# Shaping a nanobody interface with CutA

The target was the divalent-cation tolerance protein CutA from a Marinimicrobia bacterium: MNPVIFFTTVENKRKAQSIGNHLVKNRLAACVNIISNIESIYHWKDQLQQDTEFLLMIKSDASKKENIQKIFDNYHPYDLPELIMVTIDDGSIEYLEWMKQNLSKEMDE

The starting binder was a nanobody (VHH): QGQLVESGGGLVQPGGSLRLSCADAGSDFRFSTMAWYRQAPGKERELVARIRSSGYTIYADFVKGRFTISRDNAKSTLYLQMNSLKPEDTAMYYCARRERYKGRTEIYWGQGTRVTVSA

The site on CutA combined aromatic and charged surfaces. Strands presented Y42 and W44 along with the acidic D51 and E53, loops supplied E11, K45 and the stretch from H76 to P81, and a helix carried D73 and N74. The starting nanobody used all three binding loops: CDR1 met K45, D79 and L80, CDR2 lay against the helix, and CDR3 reached across the strands and neighboring loops.

Residues are numbered sequentially along each chain, not by an antibody scheme. The structures and binding effects described here may be plausible, but all were computed and none was measured. Each variant was made from, and compared with, the best design up to that point, called the reference.

## Variant 1: Y56F

Y56F in CDR2 left predicted binding about the same. The binder's tyrosine had rested against target D73 and hydrogen-bonded to N74. Phenylalanine, lacking the hydroxyl, simply packed against both, which suggested that the hydrogen bond added little. The starting design remained the reference.

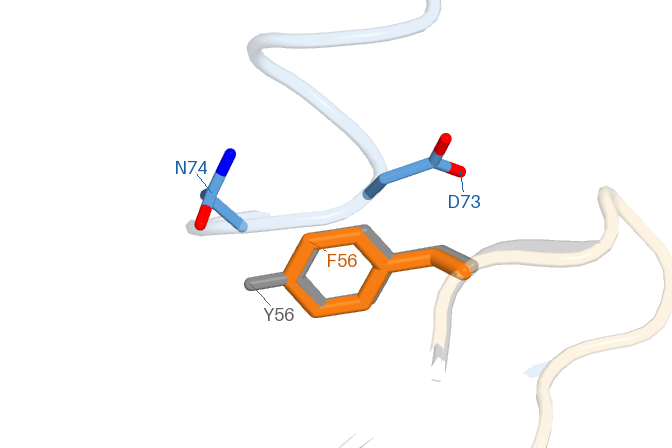
Y56F beside target D73 and N74, with the old side chain in gray, the new one in orange and target residues in blue. Here and below, any dashes link polar atoms that lie close in one sampled model; some don't hold up in repeat predictions, and the text doesn't count them.

## Variant 2: R104H

With R104H in CDR3, predicted affinity was higher. Histidine gave up arginine's salt bridge to target D51 and hydrogen bond to Q49, but kept the hydrogen bond to Y42 and the packing with W44 and Q49, and now lay against Y42 too. Nearby, binder Y101 reached target L80, and the backbone of binder G103 hydrogen-bonded to D51. A compact ring may have let the loop fit this aromatic patch more closely. R104H was carried forward.

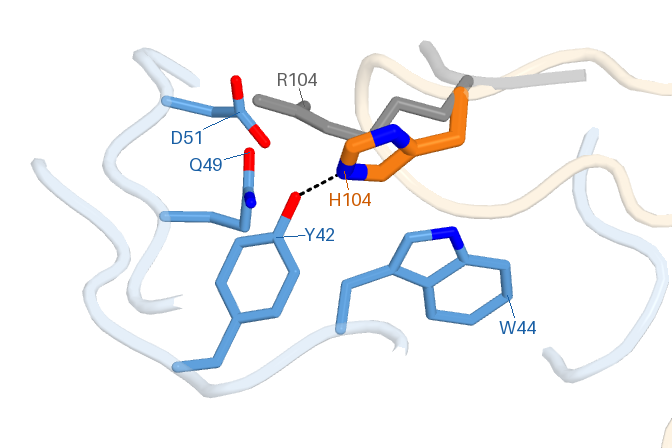
R104H among target Y42, W44, Q49 and D51.

## Variant 3: R52K/Y56N/Y101W

R52K/Y56N/Y101W gave a predicted loss and was set aside. In CDR2, K52 hydrogen-bonded to the backbone of target D73, replacing arginine's packing there and its bond to the Y78 backbone. Binder N56 still touched D73 but made no bond to N74. In CDR3, W101 kept tyrosine's partners and added packing with target Y78 and a hydrogen bond to the L80 backbone. Those extra contacts did not make a better design, though no single substitution could be blamed.

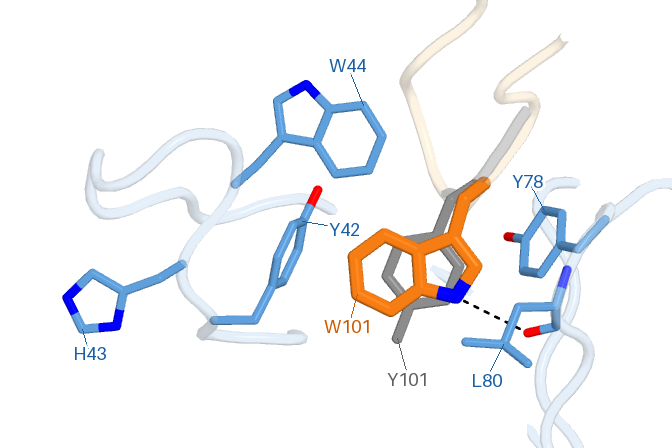
Y101W with target Y42, W44, Y78 and L80.

## Variant 4: R52H/S54K/R98Y

Predicted binding was far weaker for R52H/S54K/R98Y, and the nanobody could not be placed reliably on CutA. In the reference, CDR2 residues R52 and S54 hydrogen-bonded to the target's Y78 backbone and D73, respectively, while R98 in CDR3 formed a salt bridge with D79. Disturbing these polar links together may have been too costly.

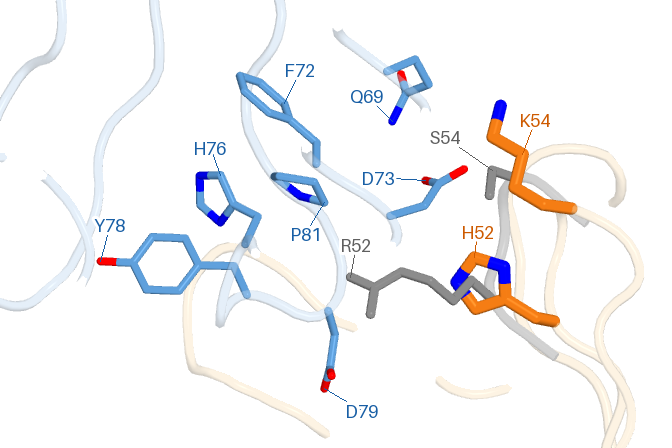
R52H and S54K near target Q69, D73, Y78 and D79.

## Variant 5: Y56F

Y56F, now on the R104H background, made no appreciable difference to predicted affinity. Packing again replaced the hydrogen bond to target N74, and binder H104 gained a hydrogen bond to target Q49. The reference kept its tyrosine.

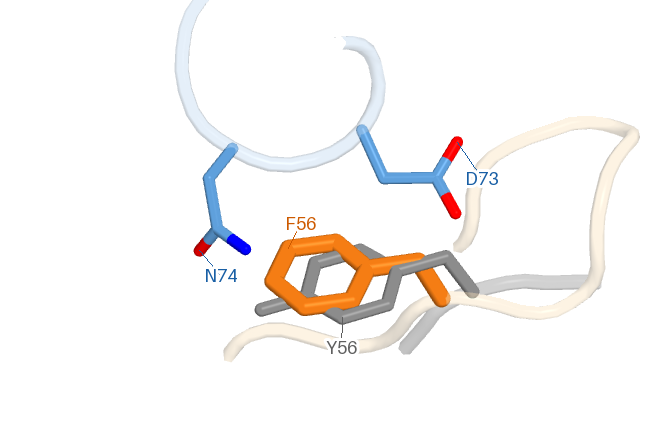
Y56F next to target D73 and N74.

## Variant 6: T105R

T105R in CDR3 produced a predicted gain. Threonine had made no lasting contact with CutA, whereas the long, positive arginine formed a salt bridge with target E11. That pairing probably outweighed any repulsion from binder R97, which now sat near the likewise positive target K45. The reference became R104H/T105R.

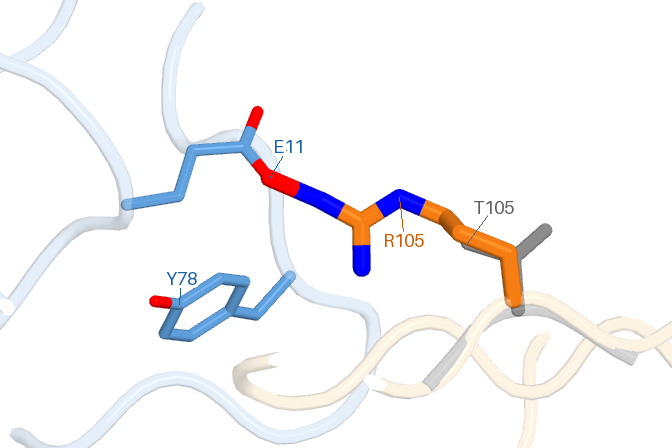
T105R with target E11 and Y78.

## Variant 7: R52L

R52L in CDR2 lowered predicted affinity sharply. In the current reference, this arginine lay against target D73, formed a salt bridge with D79 and hydrogen-bonded to the backbones of D73, H76 and Y78. A leucine side chain can supply none of those polar interactions, and on this background apparently nothing made up for them. No dependable bound arrangement emerged.

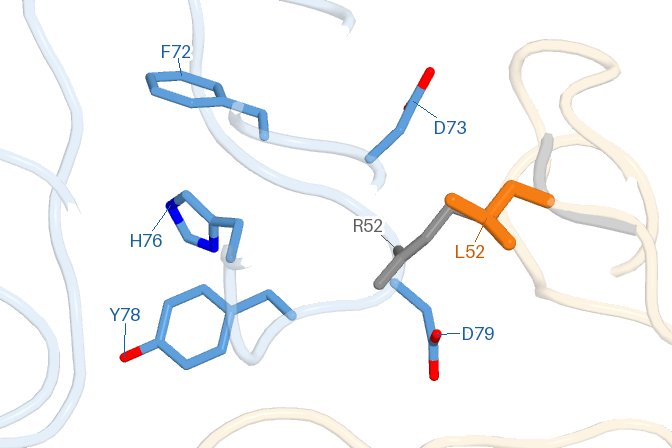
R52L overlaid on the earlier design's pose, with target D73, H76, Y78 and D79.

## Variant 8: S54L/K102V/R105E

A large predicted loss followed S54L/K102V/R105E, and the binding geometry was uncertain. The substitutions removed the CDR2 hydroxyl that bonded to target D73 and the CDR3 charges that paired with E53 and E11. Glutamate at binder position 105 might also have repelled E11, but the individual effects could not be separated.

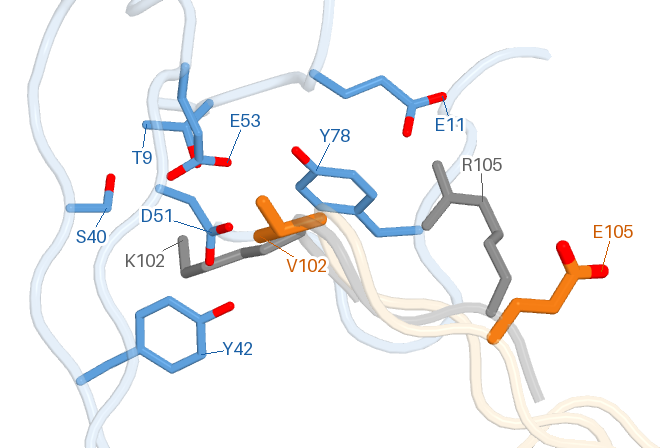
K102V and R105E near target E11, Y42, E53 and Y78.

## Variant 9: Y56F

Added to R104H/T105R, Y56F left predicted binding essentially unchanged and was not kept. The ring stayed against target D73 while contact with N74 disappeared, further suggesting that the hydroxyl was dispensable.

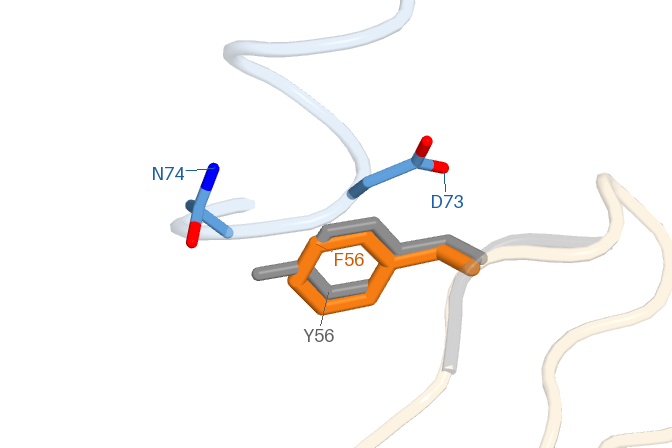
Y56F alongside target D73 and N74.

## Variant 10: K102G

K102G in CDR3 made predicted binding much weaker. Lysine had done two jobs, packing against target S40, Y42, E53 and Y78 and pairing its charged tip with E53. Glycine, with no side chain, only grazed E11, D51 and Y78. Binder Y101 picked up contact with Y78, but H104 lost its hold on Y42, so the damage seemed to spread along the loop.

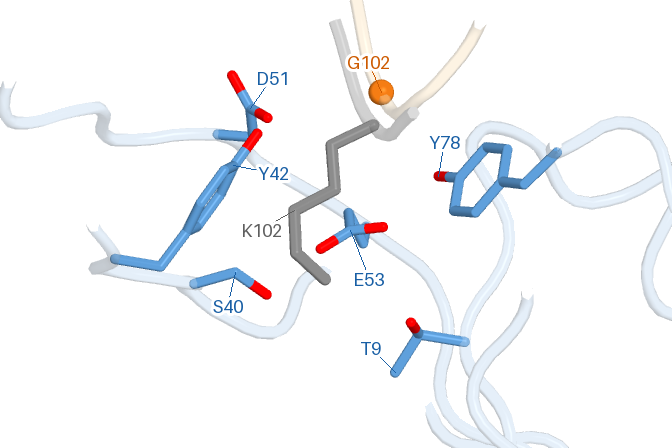
K102G among target S40, Y42, E53 and Y78.

## Variant 11: I107E

Predicted affinity held roughly steady with I107E in CDR3. Neither side chain made persistent contact with CutA, which probably explained the tolerance. Binder R97 was no longer close to target K45, but this brought no evident benefit, and I107 was retained.

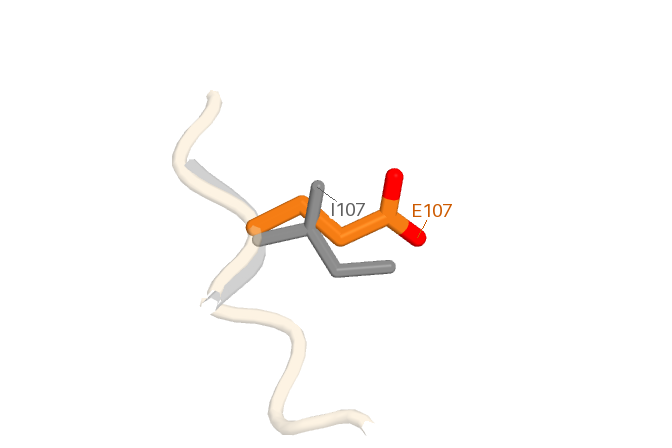
I107E, with no target residue close enough to be drawn.

## Variant 12: T33Y

T33Y in CDR1 caused a large predicted loss. The small threonine had both nestled against target D79 and hydrogen-bonded to it. Tyrosine also has a hydroxyl, but carries it on a bulky ring that may not have fitted. Without a trustworthy model of the complex, crowding remained only an inference.

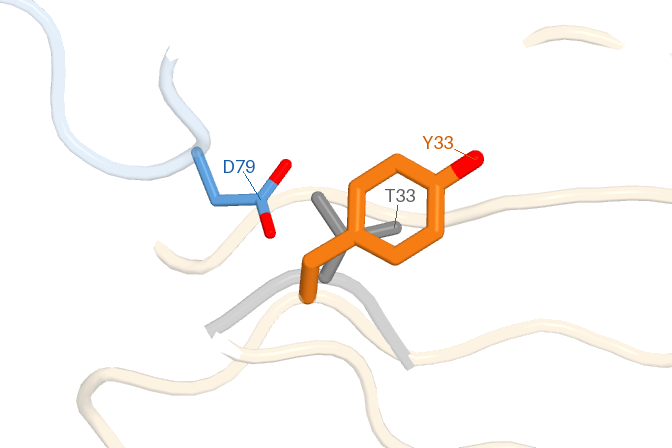
T33Y beside target D79.

## Variant 13: Y101I

With Y101I in CDR3, predicted affinity was far lower. Isoleucine preserved contact with target W44 and L80 but not Y42, and the neighboring binder K102 lost its packing with S40 and Y78. Hydrophobicity alone seemed insufficient: the broad aromatic ring may have both reached Y42 and helped position the lysine.

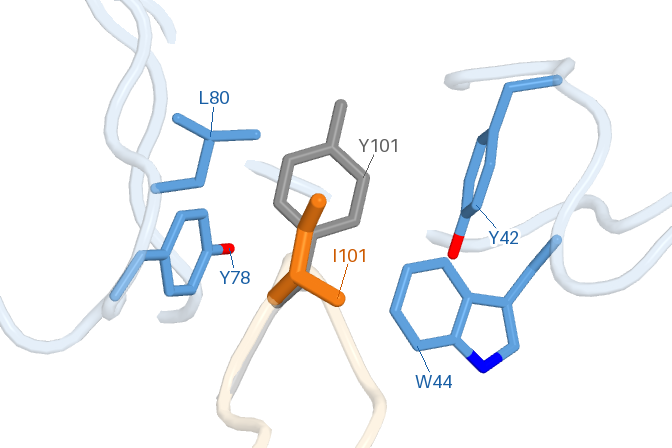
Y101I with target Y42, W44, Y78 and L80.

## Variant 14: D28S/R52L/S53T

D28S/R52L/S53T made predicted binding stronger. In CDR1, S28 gave up the salt bridge to target K45. In CDR2, L52 kept only the packing against D73, while T53 hydrogen-bonded to the backbone of D79, a residue that serine had merely brushed. Elsewhere, binder S54 gained packing with target Q69 and Y108 bonded to K45. Binder Y56 lost its bond to N74, and R97 no longer sat near K45.

R52L alone had brought a large predicted loss, so its effect depended on the accompanying substitutions. The new bond from T53 may have partly replaced arginine's grip on the same target loop. All three substitutions entered the reference.

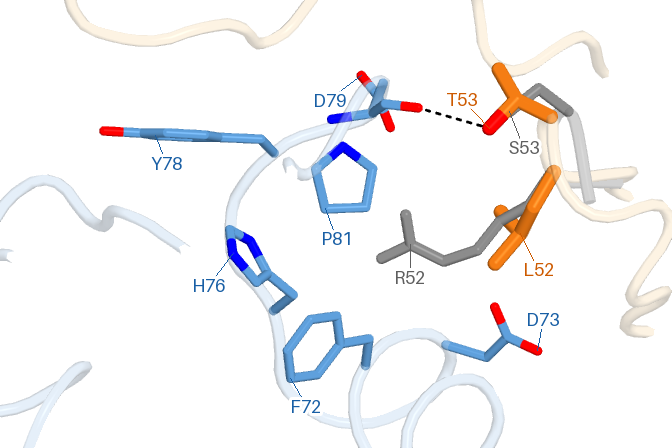
R52L and S53T near target D73, H76, Y78, D79 and P81.

## Variant 15: T53S

The reversion T53S lowered predicted affinity, isolating a contribution from threonine. The contacts did not explain it: both residues bonded to the backbone of target D79, and binder Y56 even regained its bond to N74. Threonine's extra methyl group may have steadied CDR2. T53 stayed in the reference.

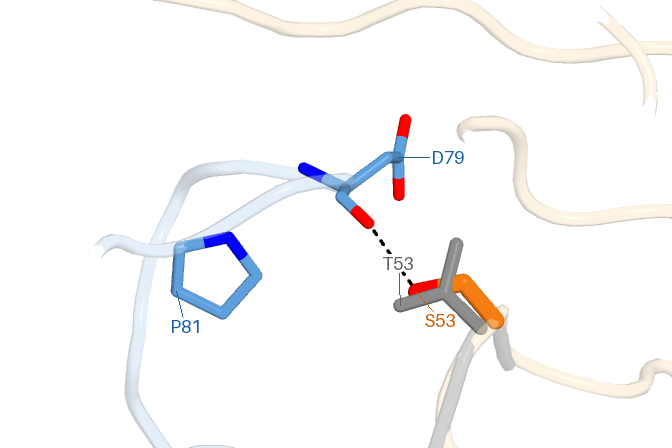
T53S beside target D79 and P81.

## Variant 16: F31N

Predicted binding was far weaker after F31N in CDR1. Asparagine still touched target L80, but a small polar amide was probably a poor replacement for a phenyl ring against leucine. In CDR3, R100 also lost its salt bridge to target D79, and K102 its packing with S40.

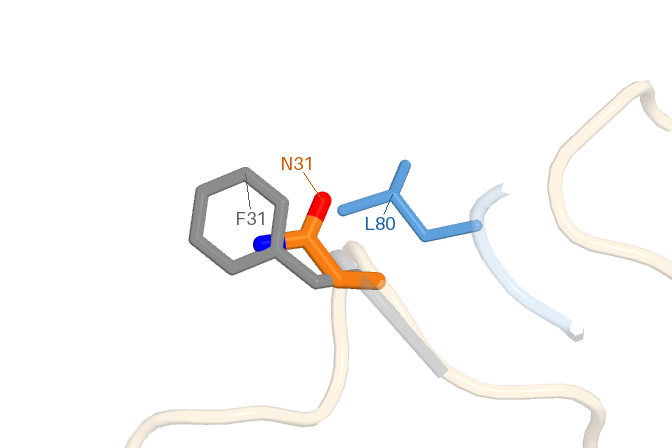
F31N next to target L80.

## Variant 17: K102H

K102H in CDR3 led to much lower predicted affinity. Histidine packed against target Y42 and E53 but no longer against S40 or Y78, and a hydrogen bond replaced the salt bridge to E53. A restored bond from binder Y56 to N74 did not compensate. Together with K102G, this suggested that the position needed lysine's reach and charge.

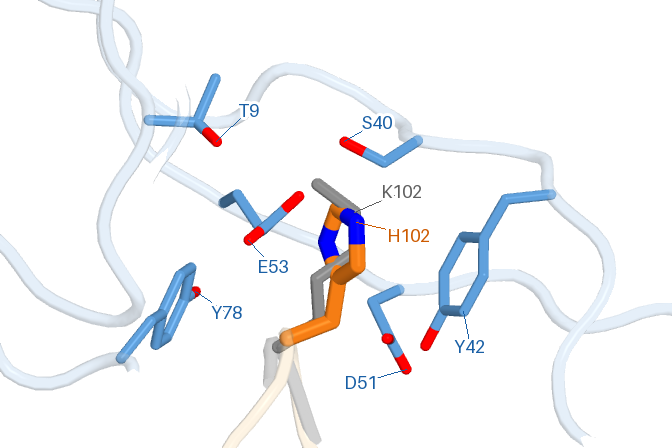
K102H among target S40, Y42, E53 and Y78.

## Variant 18: S54A/Y56N/R98H

The combination S54A/Y56N/R98H gave a large predicted loss. In CDR2, A54 lost serine's packing with target Q69 and hydrogen bond to D73, although N56 made its own bond to D73. In CDR3, H98 scarcely reached D79, where arginine had packed and formed a salt bridge, and R100 lost its bond to the P77 backbone. A looser hold on this target loop was a plausible cause, but none of the substitutions was tested alone.

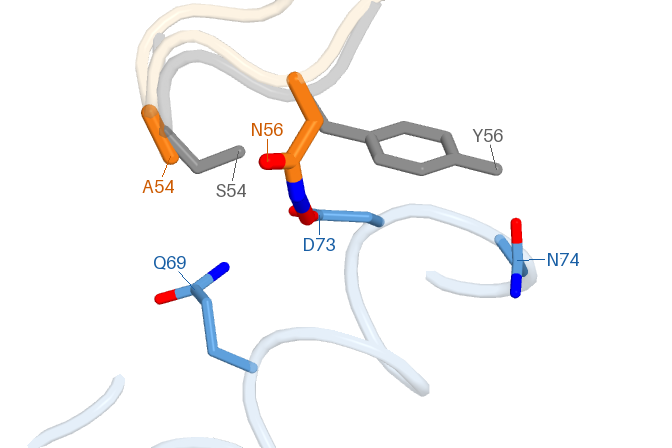
S54A and Y56N with target Q69, D73 and N74.

## Variant 19: Y101K

Y101K in CDR3 weakened predicted binding greatly and left the nanobody without a well-defined position on CutA. Tyrosine had covered target Y42, W44 and L80, a largely nonpolar surface likely to suit a charged, flexible lysine poorly. As with Y101I, the result pointed to a need for the aromatic ring.

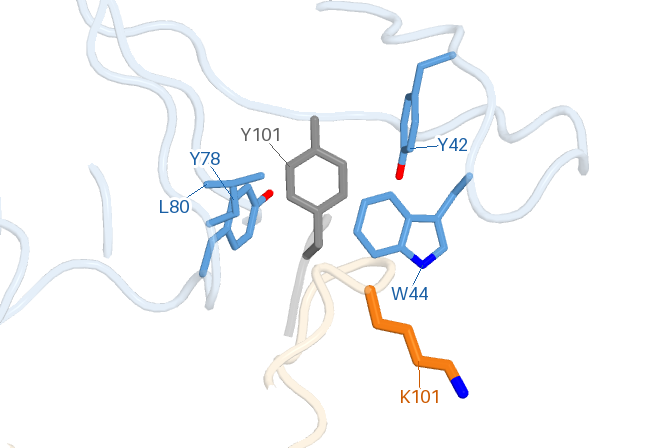
Y101K near target Y42, W44, Y78 and L80.

## The final design: D28S/R52L/S53T/R104H/T105R

The best design overall was variant 14. Its interface was confidently modelled, and its predicted binding was far stronger than that of the starting nanobody.

Its sequence was: QGQLVESGGGLVQPGGSLRLSCADAGSSFRFSTMAWYRQAPGKERELVARILTSGYTIYADFVKGRFTISRDNAKSTLYLQMNSLKPEDTAMYYCARRERYKGHREIYWGQGTRVTVSA

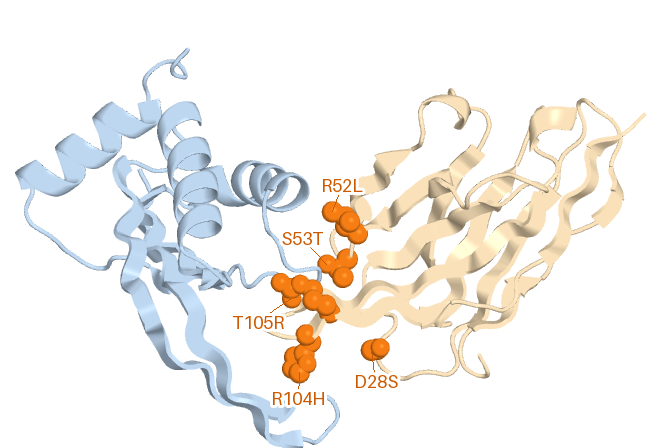
The whole final complex, with the target in pale blue, the binder in pale orange and side chains that differ from the start as orange spheres.

## What CutA wants from a binder

The predictions favored a CDR3 that matched both the aromatic and the acidic character of the site. That meant tyrosine at binder position 101 against target Y42, W44 and L80, lysine at 102 reaching E53, a compact histidine at 104 beside Y42 and W44, and arginine at 105 pairing with E11. Binder R98 and R100 held target D79, although neither was tested in isolation.

In CDR1, the predictions favored a hydrophobic ring at 31 against target L80 and a small hydrogen-bonding residue at 33 beside D79. In CDR2, they preferred threonine to serine at 53 when leucine occupied 52, and the best design kept the bond from S54 to target D73. The hydroxyl of binder Y56 appeared optional, and position 107 tolerated glutamate.

The predictions argued against shortening K102, replacing the rings at 31 or 101 with nonaromatic side chains, adding bulk at 33, or exchanging R52 for leucine without supporting substitutions.